Engineer: The target is a DUF4440 domain-containing protein: MPEAERDAVEAAIEGELRLLDPEVRASADLLGAQLHPEFIEFGSSGGRFDRTDVIVALTEEGARPAPPITASRMTGVRLAPDVVHLTFDTDNNGRLAHRSSLWRRTEDGWLLYFHQATPFTAPPASSLTRHG

The starting design is a 74-residue minibinder: SILEEFREEFEQLYKNYDIIADRLAFAKEKYEQGGPQEEYYLHRMFDLIEQLPAIERRISELQIALKEYLKENN

A model of the two together, with the target as the first chain:
Amino acid sequence: MPEAERDAVEAAIEGELRLLDPEVRASADLLGAQLHPEFIEFGSSGGRFDRTDVIVALTEEGARPAPPITASRMTGVRLAPDVVHLTFDTDNNGRLAHRSSLWRRTEDGWLLYFHQATPFTAPPASSLTRHG
Amino acid sequence: SILEEFREEFEQLYKNYDIIADRLAFAKEKYEQGGPQEEYYLHRMFDLIEQLPAIERRISELQIALKEYLKENN
């Protein structure tokens, strides 16, 4: 992987992991610094929310304690000089989701442009053994 | 130790359950008040509601695993 591609992907991954930090999610300044002005997300329950929606609501909630969201299987591809696509899984207190993010390079650095979450349930182990 | 690992995971699961239940109550209150974020909080309630059964399932799975461990090590 070229060094420039690794740097962009690493920057996007670092930003994505910052957004999972409860302290960042609770701060309008820290959260807003990571989000593109045109940010849109499709949330786990199917809602469509913009940057203002997310900042206002998360910072209102963020006054309360929260456990961290854990991420795994983080993979990034630089689709264009100013676009990185990340895919990863999250475990949010046992609720699993596949996630897709688009990060865009701007004068202010790499910002989250789009995020989508798709909840999933891990298959039961017994059902796997019967279909082999 | 294995028993300490079980105890620690149970404690974390119960703590997380309480935190999620508290956040659900907050989201419900914000939804009922209305306002520009009403739709966000409706969806937030649905997301939080689904986390509680996931925690309960993990607790049940852990209880089963603990019973099997104790059966094999008594």

Where do they meet?

Analyst: Binder helix 1 lies along the target's Arg64 to Pro67 loop and helical Glu60 and Glu61. Helix 2 crosses target Ala57, Phe49 and Ser45 and reaches Asn93 to Arg95. All structures and binding effects here are computed predictions, not measurements. Each variant edits the working design, the best binder so far, and is compared with it.

Engineer: What about glutamine 37 to phenylalanine with glutamate 50 to aspartate?

Analyst: It is predicted to bind worse. Loop residue Gln37 rests on target Val56, and Glu50 pairs with target Arg95. The variant's placement is uncertain, so its contacts cannot explain the drop.

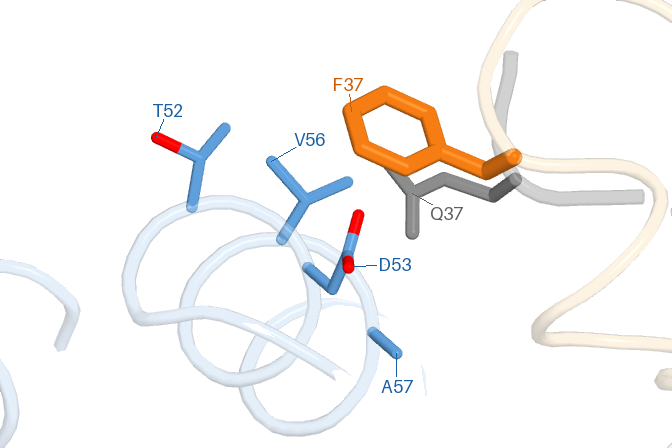
Glutamine 37 to phenylalanine near target Asp53 and Val56, with the old side chain gray, the new orange and target residues blue. In every panel, a dashed line is a polar contact in that particular model; the text follows the consensus of the predictions, so the two can differ.

Engineer: Arginine 44 to histidine and isoleucine 55 to tyrosine?

Analyst: Predicted affinity is lower. On helix 2, His44 replaces a salt bridge to target Glu61 with a hydrogen bond, while Tyr55 adds one to target Asn93. Histidine is mostly neutral, so lost charge attraction may outweigh that addition.

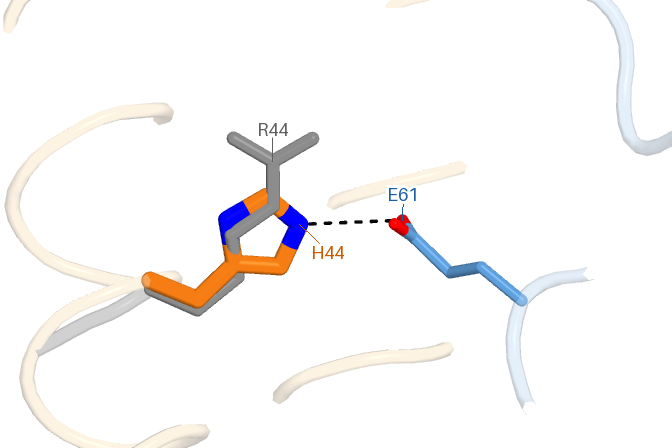
Arginine 44 to histidine beside target Glu61.

Engineer: Tyrosine 41 to histidine and aspartate 47 to tyrosine?

Analyst: This is predicted to bind worse. Tyr41 hydrogen-bonds to target Glu60 and the Ala57 backbone, while Asp47 links the target's Ser45 backbone and Arg95. Tyrosine cannot reproduce that salt bridge, though the new arrangement is too uncertain to interpret.

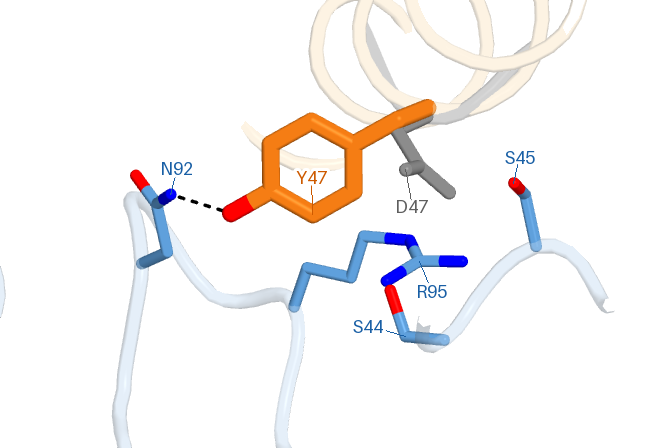
Aspartate 47 to tyrosine near target Ser45 and Arg95.

Engineer: Arginine 44 to lysine, plus lysine 67 to glutamate?

Analyst: Predicted affinity is higher, and both edits enter the working design. Lys44 only grazes target Glu61, losing the salt bridge, and position 67 has no lasting target contact either way. The contacts don't explain the gain.

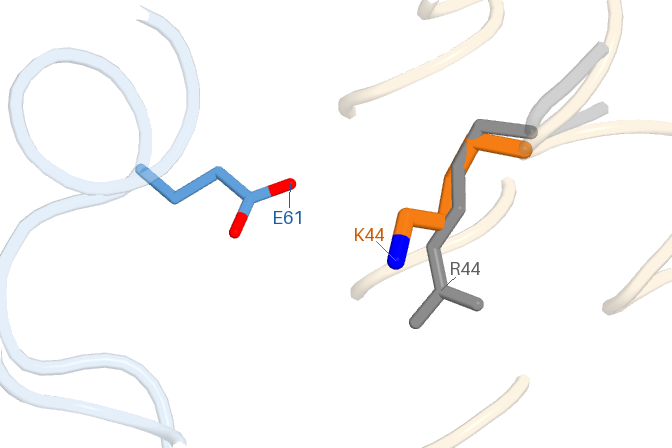
Arginine 44 to lysine beside target Glu61.

Engineer: How about isoleucine 19 to glutamine and glutamine 51 to valine?

Analyst: The pair is predicted to bind better and is kept. On helix 1, Gln19 touches target Ala66 as well as Pro65 and Pro67. Val51 trades a hydrogen bond with target Asn93 for packing against Arg95, whose hydrocarbon stem can suit a nonpolar neighbor. Binder Lys44 also gains a salt bridge to target Glu61.

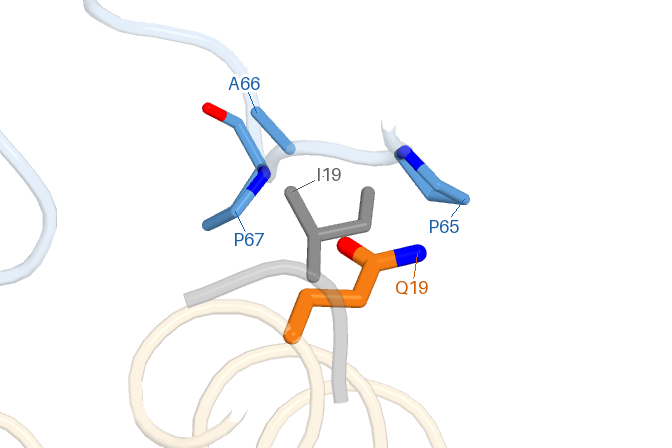
Isoleucine 19 to glutamine along target Pro65, Ala66 and Pro67.

Engineer: Lysine 30 to histidine, tyrosine 40 to alanine and leucine 62 to tryptophan?

Analyst: Predicted affinity is far lower. Lys30 pairs with target Glu60, Tyr40 covers target Phe49 and Ala57, and Leu62 lies outside the interface. Losing charge and bulk could both hurt, but the variant cannot be placed reliably.

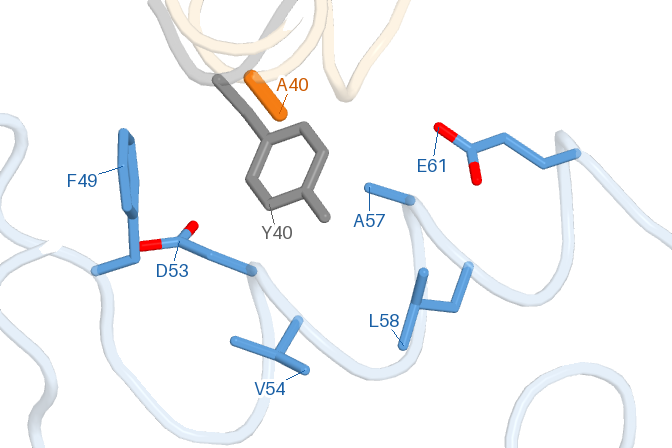
Tyrosine 40 to alanine, overlaid on the earlier design's pose, near target Phe49 and Ala57.

Engineer: Glutamate 9 to phenylalanine with tyrosine 40 to isoleucine?

Analyst: Predicted affinity is about the same, so neither is kept. Ile40 retains target Phe49 and Ala57 and adds Asp53, while position 9 stays off the interface. Nonpolar bulk at 40 may suffice without a ring.

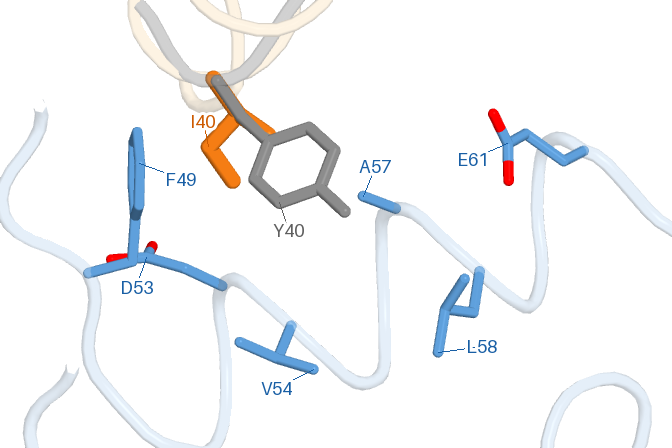
Tyrosine 40 to isoleucine among target Phe49, Asp53 and Ala57.

Engineer: Glutamate 50 to aspartate and arginine 58 to phenylalanine?

Analyst: It is predicted to bind similarly, and the working design stands. The shorter Asp50 scarcely reaches target Arg95. Phe58 loses a salt bridge to target Asp91 but adds packing against Gly94, and binder Asp47 gains hydrogen bonds, perhaps offsetting the losses.

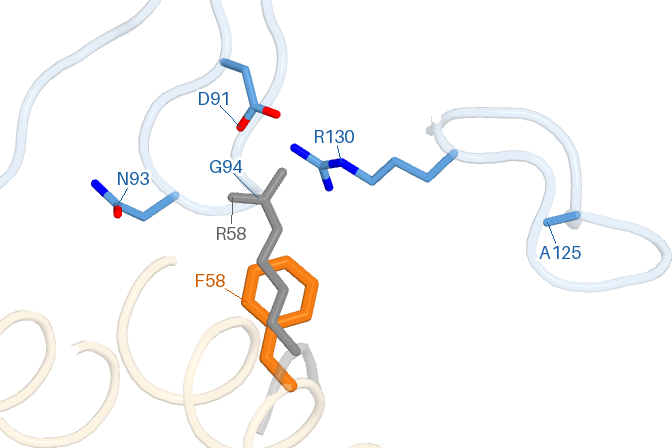
Arginine 58 to phenylalanine near target Asp91, Asn93 and Gly94.

Engineer: What of arginine 23 to leucine with valine 51 to isoleucine?

Analyst: Predicted affinity is essentially unchanged, and neither carries forward. Leu23 still lies against target Arg64 and Ala66, without arginine's backbone hydrogen bonds or its salt bridge to target Glu61. Ile51 meets target Arg95 as valine does.

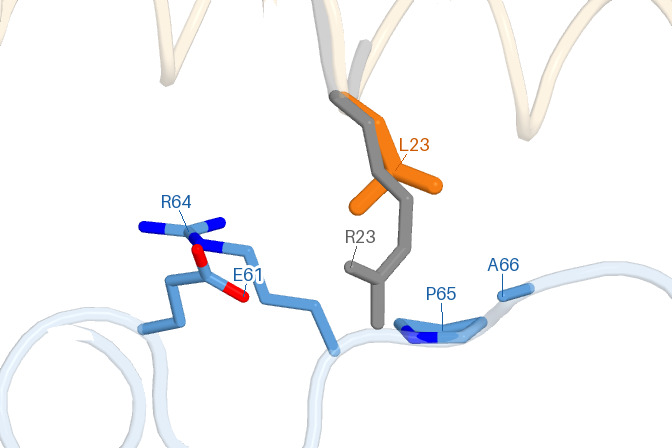
Arginine 23 to leucine near target Glu61, Arg64 and Ala66.

Engineer: Glutamate 39 to valine and histidine 43 to proline?

Analyst: This variant is predicted to bind far worse. Position 39 loses only a glancing contact with target Phe49, but Pro43 loses histidine's hydrogen bonds to target Ser45. Proline lacks both a polar side chain and a backbone NH, so it may weaken this anchor and strain helix 2.

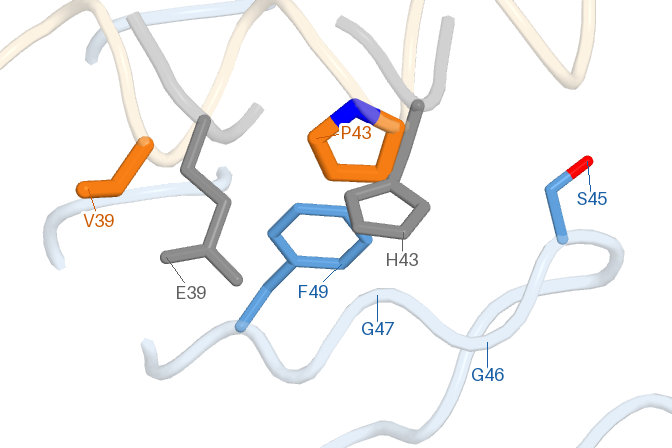
Histidine 43 to proline and glutamate 39 to valine near target Ser45, Gly47 and Phe49.

Engineer: Asparagine 16 to leucine and aspartate 22 to glutamate?

Analyst: Predicted affinity is much lower. Glu22 preserves the salt bridge to target Arg64, but Leu16 cannot keep the hydrogen bond to target Asn93. Binder Gln19 also leaves the target's proline loop, suggesting that helix 1 sits less snugly.

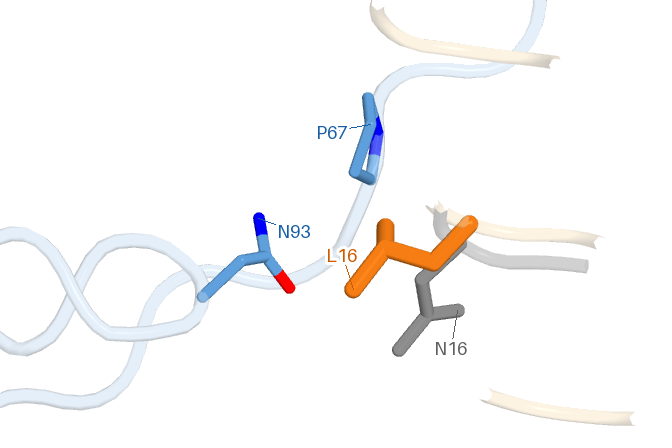
Asparagine 16 to leucine near target Pro67 and Asn93.

Engineer: Arginine 23 to leucine again, with lysine 44 to arginine?

Analyst: Together they are predicted to bind better, and both are kept. Leu23 exchanges polar bonds for packing that includes target Glu61. Arg44 holds the salt bridge to that glutamate, while binder Tyr40 gains target Asp53 and Val54. Lys44's close approach to another positive charge disappears, which may help, though neither edit is isolated.

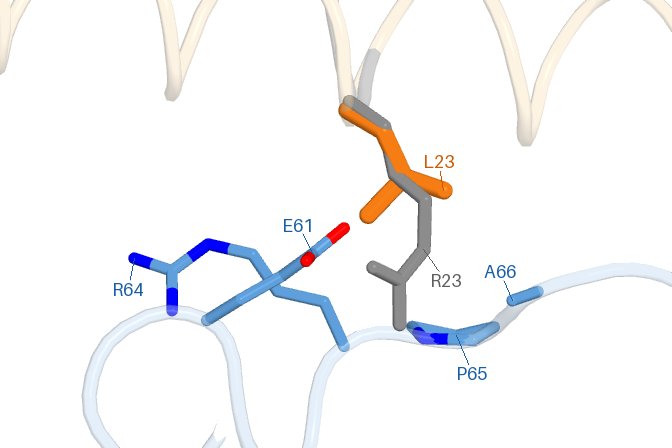
Arginine 23 to leucine beside target Glu61 and Arg64 to Ala66.

Engineer: Glutamine 19 to isoleucine, glycine 34 to serine and glutamine 37 to tyrosine?

Analyst: Predicted affinity is lower. Ile19 keeps the same partners, Ser34 stays clear of the target, and Tyr37 adds target Asp53 to Val56. Binder Tyr40 loses target Asp53 and Val54, so the larger loop residue may displace it.

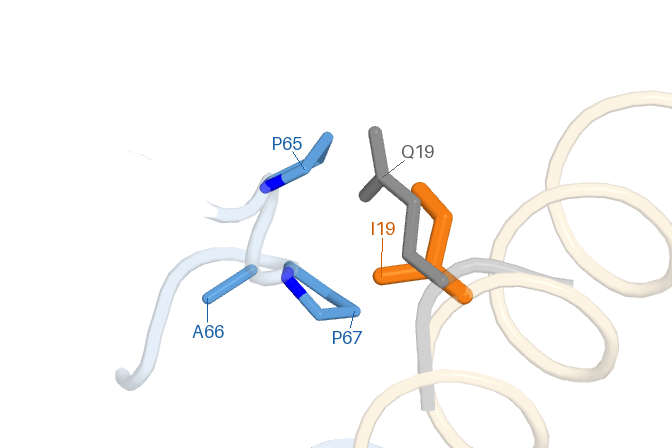
Glutamine 19 to isoleucine along target Pro65, Ala66 and Pro67.

Engineer: Glutamine 37 to asparagine with valine 51 to glutamine?

Analyst: That is predicted to bind worse. The shorter Asn37 merely brushes target Val56, and binder Tyr40 again loses target Asp53 and Val54. Gln51 regains its hydrogen bond to target Asn93, apparently without making up the difference.

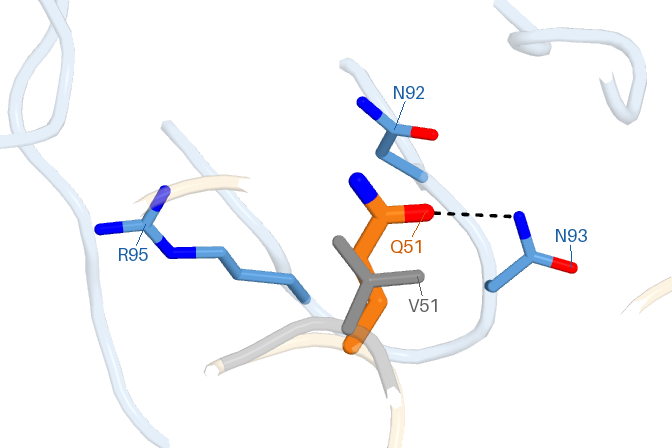
Valine 51 to glutamine near target Asn92, Asn93 and Arg95.

Engineer: Proline 53 to glutamate, alanine 54 to glutamate and arginine 58 to glutamine?

Analyst: Predicted affinity is higher, and all three join the working design. Glu54 reaches beyond target Gly94 to pack against Arg95. Gln58 swaps a salt bridge with target Asp91 for a hydrogen bond to the Asn93 backbone. Position 53 makes no lasting contact, but removing proline may steady helix 2.

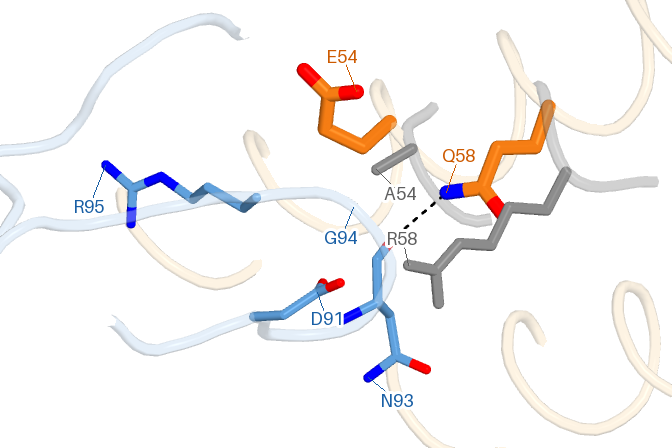
Alanine 54 to glutamate and arginine 58 to glutamine along target Asp91 and Asn93 to Arg95.

Engineer: Aspartate 47 to asparagine and glutamate 50 to lysine?

Analyst: It is predicted to bind about equally, so neither is kept. Asn47 loses the bond to target Ser45 and holds Arg95 by a hydrogen bond instead of a salt bridge. Lys50 still packs against that arginine. Negative charge seems dispensable here.

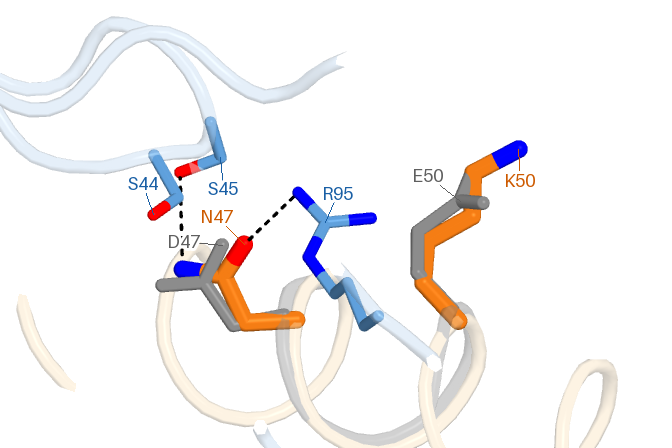
Aspartate 47 to asparagine and glutamate 50 to lysine near target Ser45 and Arg95.

Engineer: Histidine 43 to leucine, aspartate 47 to serine and glutamate 54 to aspartate?

Analyst: Predicted affinity is far lower. Leu43 keeps its backbone hydrogen bond to target Ser45 but loses the side-chain one. Ser47 also releases that serine and only hydrogen-bonds to target Arg95, which Asp54 no longer reaches. A looser grip on both target residues plausibly explains it.

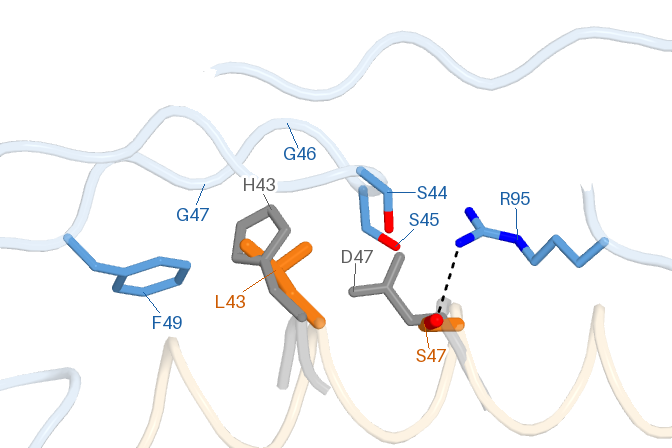
Histidine 43 to leucine and aspartate 47 to serine near target Ser45, Phe49 and Arg95.

Engineer: Lysine 30 to glutamate with glutamate 54 to histidine?

Analyst: Predicted affinity hardly moves, and the working design stays. Glu30 turns a salt bridge with target Glu60 into a meeting of like charges. His54 keeps its packing and adds a hydrogen bond to the target's Gly94 backbone. The effects may cancel, or both may be small.

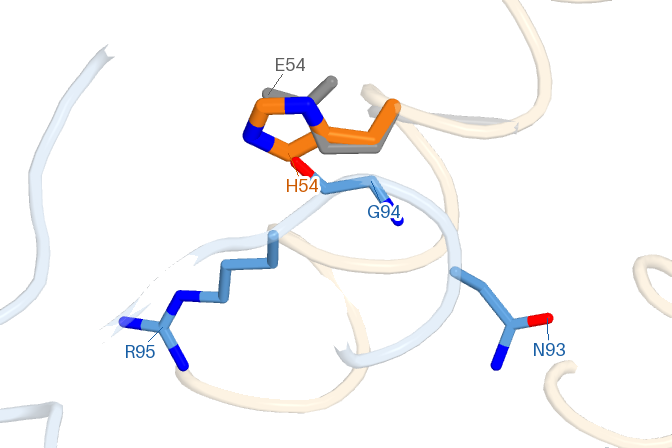
Glutamate 54 to histidine beside target Gly94 and Arg95.

Engineer: Which design comes out best?

Analyst: The working design, predicted to bind far better than the start, with a confidently modelled interface: SILEEFREEFEQLYKNYDQIADLLAFAKEKYEQGGPQEEYYLHRMFDLIEVLEEIERQISELQIALEEYLKENN

It carries Gln19, Leu23, Val51, Glu53, Glu54, Gln58 and Glu67, with position 44 back at arginine.

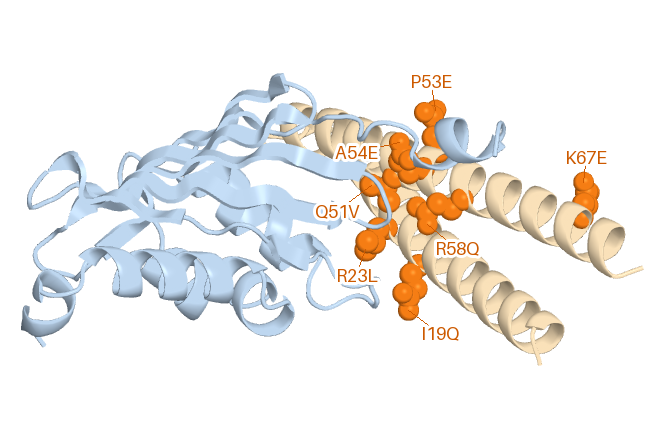
The final complex, with the target pale blue, the binder pale orange and side chains that differ from the start as orange spheres.

Engineer: So what does this target want from a binder?

Analyst: Because the edits come in groups, preferences at single positions are inferences. The predictions favor histidine at binder position 43, hydrogen-bonded to target Ser45, and aspartate or asparagine at 47 facing target Arg95. They favor a bulky side chain at 40 over target Phe49 and Ala57, tyrosine at 41 for target Glu60, and a positive charge at 44 near target Glu61.

On helix 1, the favored combination is Asn16, Gln19 and Leu23 along the target's proline loop. Against target Asn92 to Arg95, it is a nonpolar residue at 51, enough reach at 54 to meet the arginine, and Gln58 bonding to the backbone. Charge at binder positions 30 and 50 looks negotiable.

The predictions disfavor proline within helix 2, losing hydrogen bonds to target Ser45, and combinations that put leucine at 16, shrink 40 to alanine or replace Gln37.